Nanobody edits against a Peniophora DRBM domain

The surface this nanobody covers is a stretch of β-strands and the side of a neighboring helix, on a DRBM domain-containing protein from an unclassified Peniophora. Nothing here has been measured: every structure and every effect on binding is a prediction.

Target sequence, which may be one domain of the protein: MTPDFQSSVDYIMILNNYLGRTKQLSGFRWQLTQDGLLQSPKHHAIAQLNGEMIGSGSGESKNIAKKNAAFSALVHLGQL

Starting nanobody: QVQLQESGGGLVQAGGSLRLSCAASGNIDNIIYTGWYRQAPGKEREFVAGIFSGGSTNYADSVKGRFTISRDNAKNTVYLQMNSLKPEDTAVYYCAVWKKDPKNPYYARPYWGQGTQVTVSS

Predicted structure:
Amino acid sequence: MTPDFQSSVDYIMILNNYLGRTKQLSGFRWQLTQDGLLQSPKHHAIAQLNGEMIGSGSGESKNIAKKNAAFSALVHLGQL
Amino acid sequence: QVQLQESGGGLVQAGGSLRLSCAASGNIDNIIYTGWYRQAPGKEREFVAGIFSGGSTNYADSVKGRFTISRDNAKNTVYLQMNSLKPEDTAVYYCAVWKKDPKNPYYARPYWGQGTQVTVSS
């Protein structure tokens, strides 16, 4: 069962701490893209570890997209 | 919702080849990434190979040069060609597609197949 997303939680920090603790930060990359209407862009973030997609999210800003992607990655990694 | 069927597993001698298939059906809209993963007895599941919707691919170091991932969009099927197989490739192989969660559409999650057994004998 997928944990509930909680807007008050700093999922980006939690992911960074996990990757640092497990010595995987050097292989971690964000891929950020943008689409949607020119006046209403939608941001997408993909969390990648050594080229593998481990999480993905979207939102109205880069930070929102990264937060959602970090949540996605933490669920996939079994850290929530 | 999306359903996945893996096929193509079996018993093969070391040095041999197999091709795995992952056929997607049901709700196949907005698949972002499809991955192959494997799990040997007593070990954690590990990443093998993946393909983004845009076509770019990635591989675990242990399979680079031996395994090739590809996709047939008309059939909604992703393939894993496995060459030069080794006994350490023995595992249950799972495919997963990454698409938006229906309860929270702002993030993606994997949806898993049931797996197919690959056994490589020496």

Numbering is sequential along each chain and follows no antibody scheme. At the start, the binder's I32 and Y33 (CDR1), F52 (CDR2) and W98 (CDR3) surround the target's M53. Further along CDR3, the backbones of Y106 and A108 hydrogen bond to those of the target's S58 and S56, while Y107 lies against the helix. Each trial makes one edit to the best design so far and is compared with it.

Trial 1 makes Y107→V in CDR3, and the result is a better predicted binder. Valine touches the same target helix residues as tyrosine did, N68, F71 and S72, and the binder's A108 now also packs against the target's S56. A compact, branched side chain may fill this spot while letting the loop settle closer to the strand. V107 is carried forward.

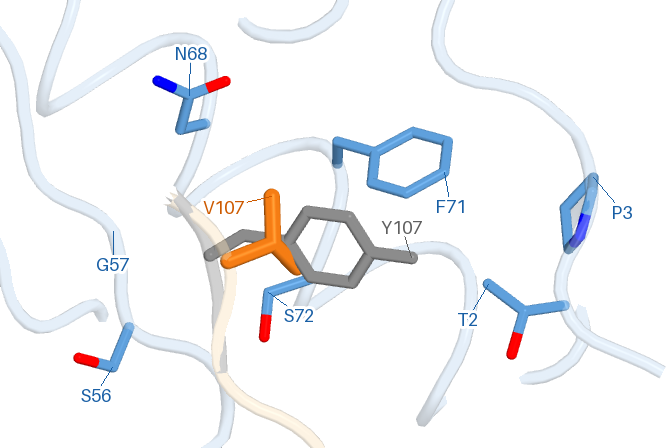
Y107→V beside the target's N68, F71 and S72, with the old side chain gray, the new one orange and target residues blue. Only one of the repeated predictions is pictured each time, with dashes for its possible hydrogen bonds; some don't hold up in repeat predictions, and the text doesn't count them.

In trial 2, P105→V in CDR3 gives a much poorer predicted binder. Proline only grazes the target's S58, and valine grazes S58 and N68. The binder's K100 even gains a salt bridge to the target's D35 and packing against H44, so the contacts do not explain the loss. Proline restricts the backbone, and may be holding the loop in shape.

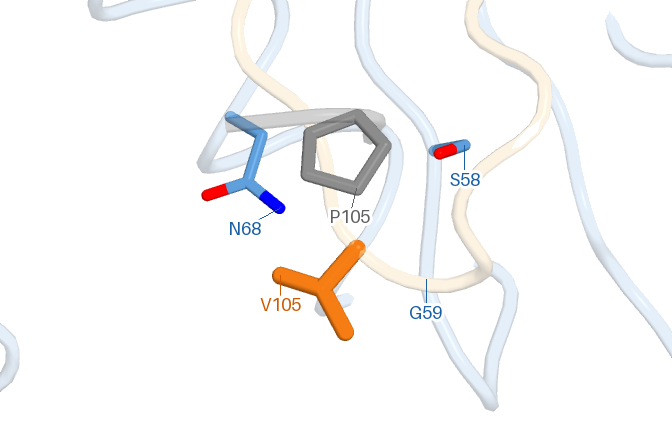
P105→V near the target's S58 and N68, with the old binder laid onto the new pose.

Trial 3 tries Y33→D in CDR1, which is a much poorer predicted binder. Tyrosine packs against the target's M53, whereas the aspartate variant cannot be placed on the target with confidence. A short, charged side chain is probably a poor cover for methionine, and the target's acidic E52 is also nearby.

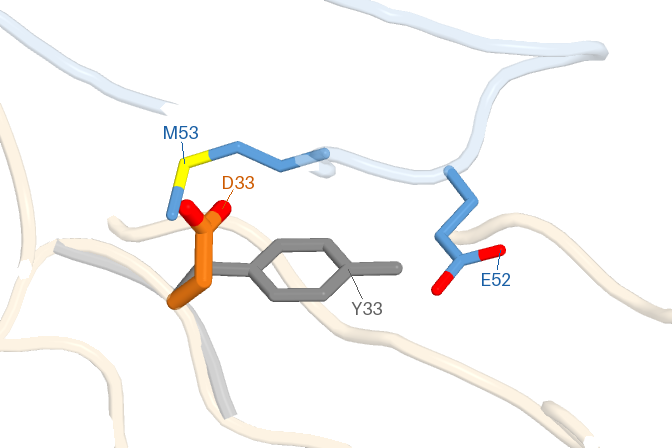
Y33→D near the target's E52 and M53, with the variant laid onto the earlier pose.

With Y33→M, trial 4 also yields a much poorer predicted binder. Methionine still reaches the target's M53, but the pose shifts, and the binder's F52 and N58 lose their packing against the target's Q48 and G51, respectively. Hydrophobic contact alone does not seem to replace tyrosine.

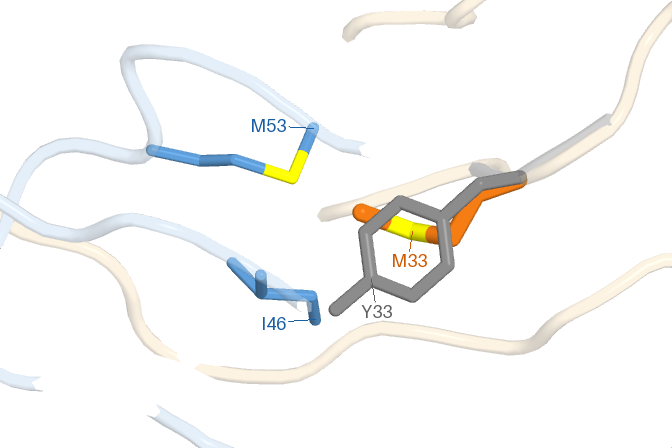
Y33→M near the target's I46 and M53, with the old binder laid onto the new pose.

Trial 5 turns to CDR2, where F52→T makes a much poorer predicted binder. The phenyl ring spans the target's I46, Q48 and M53, and with threonine no reliable pose emerges. A small, polar side chain likely cannot bridge those residues.

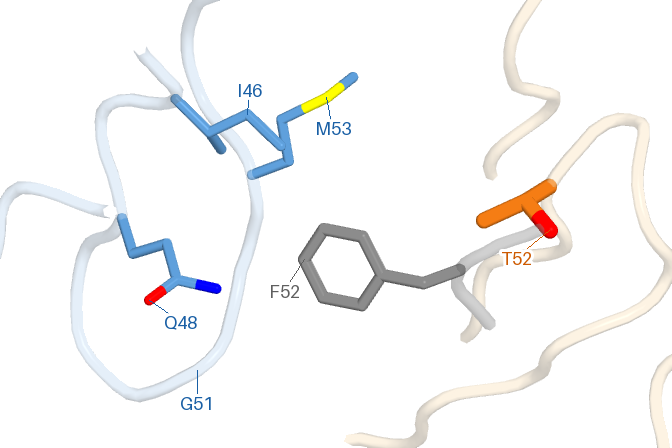
F52→T by the target's I46, Q48 and M53.

The CDR1 edit of trial 6, I32→V, produces a much poorer predicted binder. Valine keeps isoleucine's contact with the target's M53, but the binder's F52 comes away from the target's Q48. The edit removes just one carbon, which suggests that the residues around M53 depend on a close fit with one another.

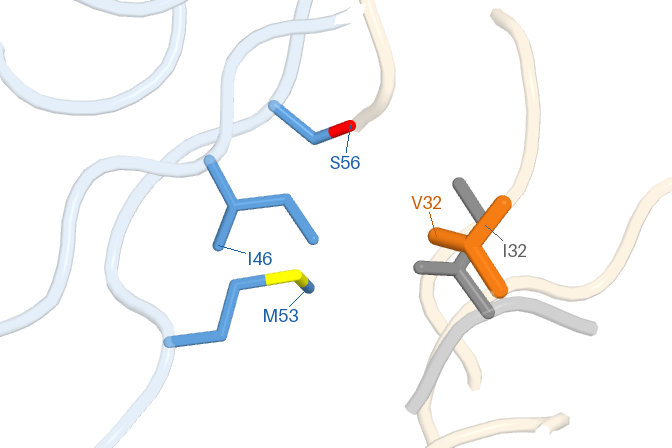
I32→V beside the target's I46 and M53.

Trial 7 puts a larger residue there, I32→Y, and this too is a much poorer predicted binder. Where isoleucine rested on the target's M53, tyrosine leaves the model without a dependable pose. The ring may be too bulky, so with both a smaller and a larger residue faring badly, this position appears selective for size and shape.

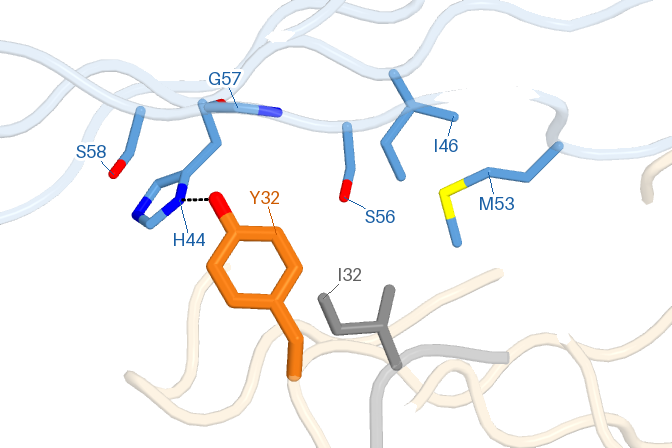
I32→Y near the target's H44, I46 and M53.

In trial 8, Y106→R in CDR3 leaves a much poorer predicted binder. The backbone hydrogen bond to the target's S58 survives, and arginine adds packing against N68. However, the binder's F52 loses the target's Q48, and V107 loses S72. Tyrosine may help seat the loop in a way that a flexible, charged side chain does not.

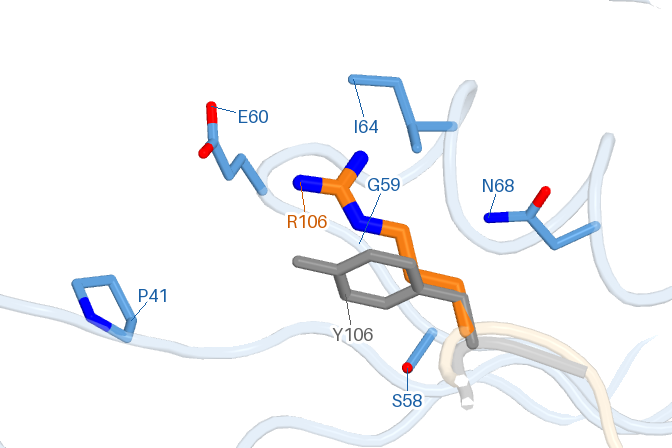
Y106→R near the target's S58 and N68.

Trial 9 tests Y33→T, and the variant is a much poorer predicted binder. Tyrosine's packing against the target's M53 gives way to an uncertain pose. Threonine has a hydroxyl too, but probably lacks the reach and flat surface needed here.

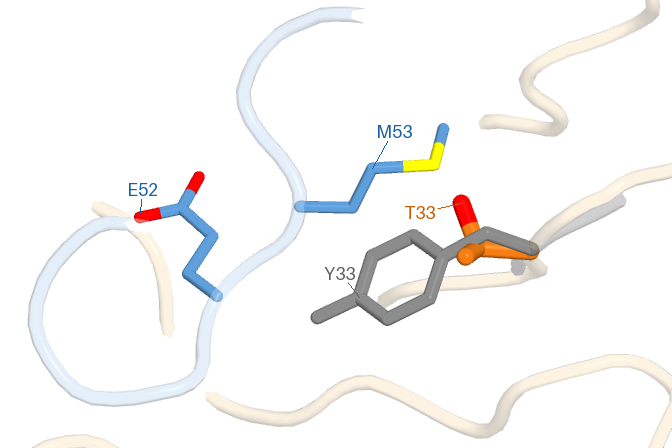
Y33→T near the target's E52 and M53, with the variant laid onto the earlier pose.

Y33→F, in trial 10, is likewise a much poorer predicted binder. It has no trustworthy pose, although it keeps the kind of ring that packed against the target's M53. The only difference is the hydroxyl, which implies that this group matters. Y33 shows no hydrogen bond to the target, so the contacts leave the reason open.

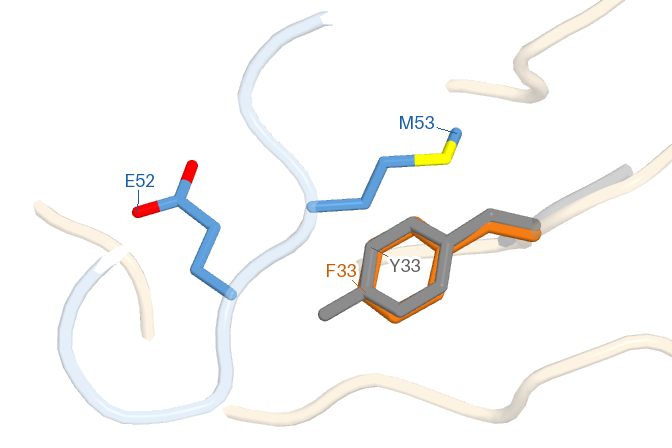
Y33→F beside the target's E52 and M53.

Trial 11 makes K100→Y in CDR3 and gives a better predicted binder. Lysine, which lay near the like charge of the target's K42 in the starting design, has no stable target contact in the best design so far. Tyrosine hydrogen bonds to the target's H44 and packs against G57 and S58. Glycine leaves the strand's backbone exposed, which plausibly suits a flat ring with a polar tip. Y100 is carried forward with V107.

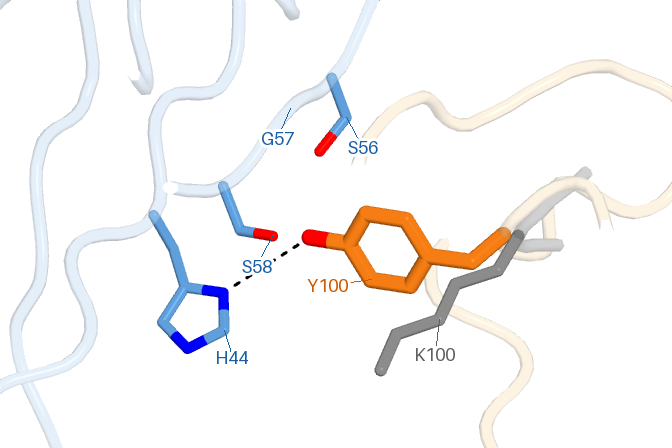
K100→Y beside the target's H44, G57 and S58.

For trial 12, the CDR2 edit N58→D results in a much poorer predicted binder. Aspartate still touches the target's G51 but loses asparagine's hydrogen bond to its backbone, and the binder's Y100 loses its bond to the target's H44. The likely cause is that asparagine can donate a hydrogen bond, while the similarly shaped, charged aspartate can only accept one.

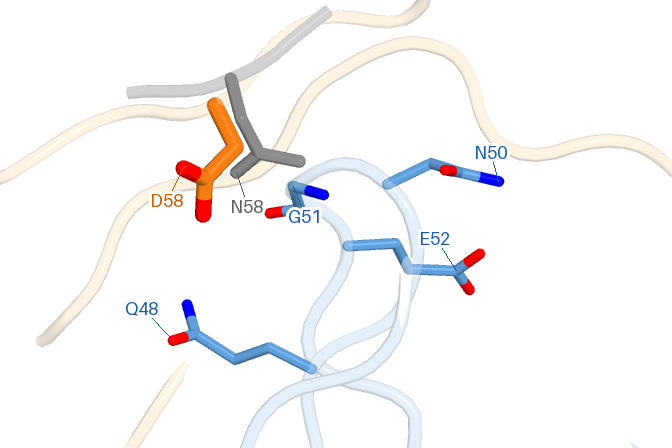
N58→D near the target's G51 and E52.

Trial 13 changes the start of CDR3 with W98→F, a much poorer predicted binder. Tryptophan covers the target's M53, I54, G55 and H76, and phenylalanine keeps all but G55. The binder's Y37 gains contact with the target's H76, but the bond from Y100 to H44 goes. The larger ring system seems necessary to cover the ground between strand and helix.

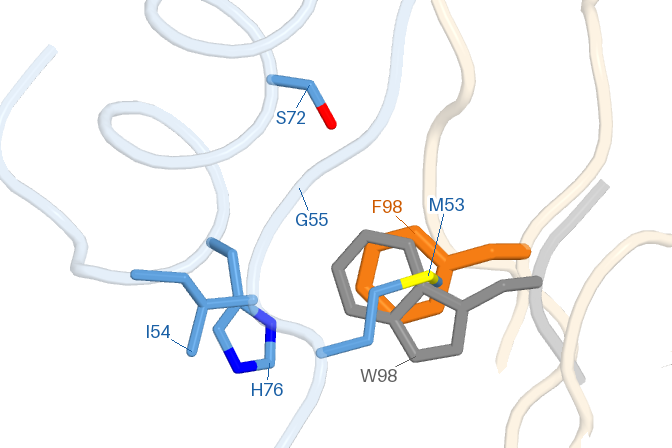
W98→F by the target's M53, I54, G55 and H76.

A much poorer predicted binder comes from Y100→R in trial 14. Tyrosine's hydrogen bond to the target's H44 and its packing on G57 and S58 disappear, and arginine finds no lasting contact. Like lysine, it is flexible and positively charged, and apparently does not settle on this patch.

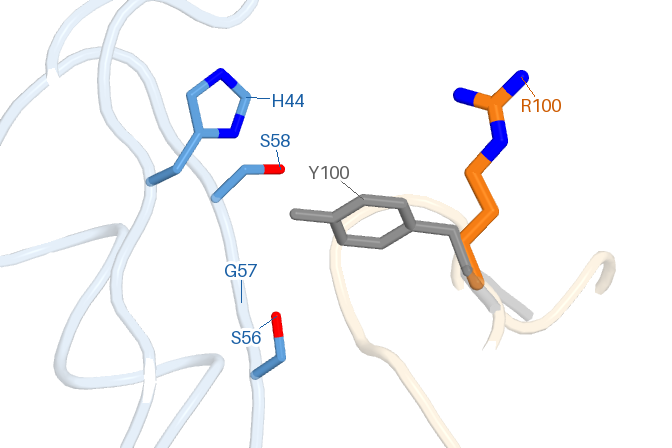
Y100→R near the target's H44, G57 and S58.

Trial 15 introduces Y33→R, and the design is a much poorer predicted binder. Arginine reaches the target's M53, but the binder's N58 stops packing against the target's G51. As with methionine, touching M53 is not enough. Taken together, the replacements suggest that this position needs both the ring and its hydroxyl.

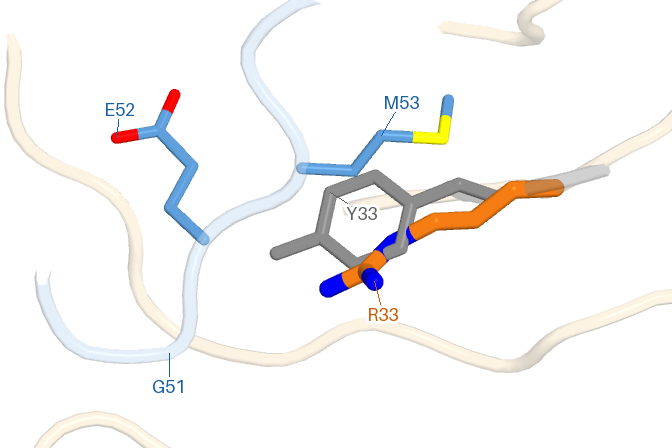
Y33→R near the target's G51, E52 and M53.

In trial 16, Y100→Q makes for a much poorer predicted binder. Glutamine keeps none of tyrosine's contacts with the target's H44, G57 and S58, though it is neutral and can hydrogen bond. Tyrosine's advantage over lysine therefore seems to come from its ring and reach, beyond simply removing a charge.

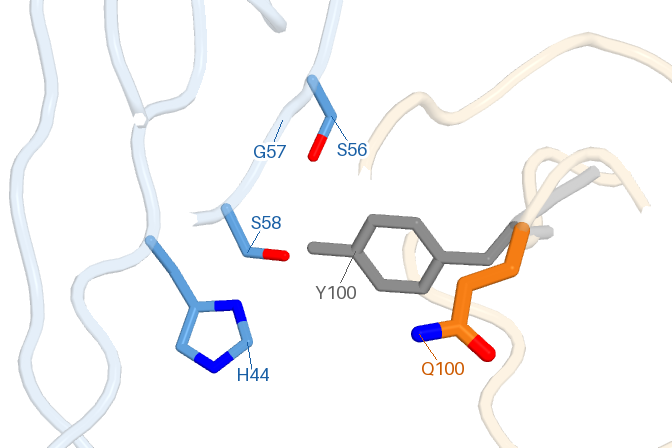
Y100→Q near the target's H44, G57 and S58.

Trial 17 makes P110→V in CDR3, which is a poorer predicted binder. Both residues only brush the target's H76, but contacts change elsewhere. The binder's Y100 trades the target's H44 and S58 for packing on S56 and hydrogen bonds to S56 and the G57 backbone, and Y106 loses its packing on S58. This proline may also act by shaping the loop.

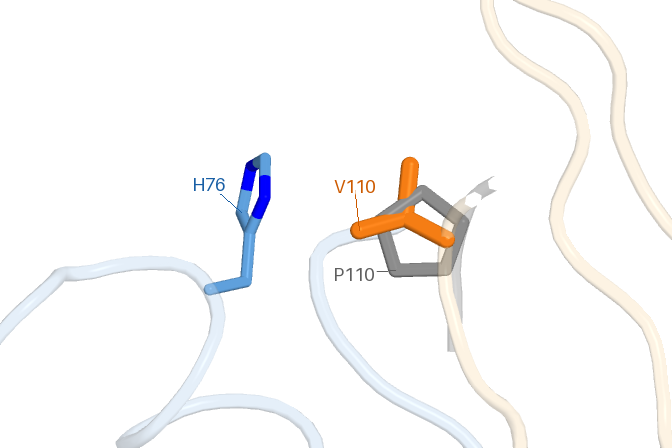
P110→V beside the target's H76.

The best design overall is that of trial 11, which carries Y107→V and K100→Y. It is a much better predicted binder than the starting nanobody, and its interface is modelled with confidence.

Final nanobody: QVQLQESGGGLVQAGGSLRLSCAASGNIDNIIYTGWYRQAPGKEREFVAGIFSGGSTNYADSVKGRFTISRDNAKNTVYLQMNSLKPEDTAVYYCAVWKYDPKNPYVARPYWGQGTQVTVSS

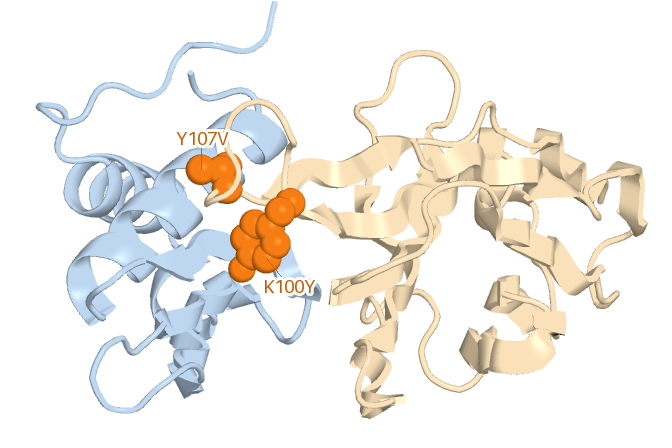
The whole final complex, with the target pale blue, the binder pale orange and the side chains that differ from the start as orange spheres.

On this target, the predictions favor a closely fitted cover over M53, made of the binder's I32, Y33, F52 and W98, with N58 hydrogen bonding to the target's G51 backbone. In CDR3 they favor tyrosine at 100 against the target's H44, G57 and S58, and a compact valine at 107 against the helix. They also favor keeping Y106 and A108, whose backbones pair with the target's strand, and the prolines at 105 and 110. The binder's framework adds contacts that no edit tests, F47 with the target's E52, and R45 and W112 with H76.

The predictions argue against shrinking the aromatics around M53, resizing I32, removing the hydroxyl of Y33, placing a charge at 33, 58 or 106, or using a flexible polar side chain at 100. Even conservative edits around M53 are expected to weaken binding, and a new contact is no sure gain when the rest of the interface moves.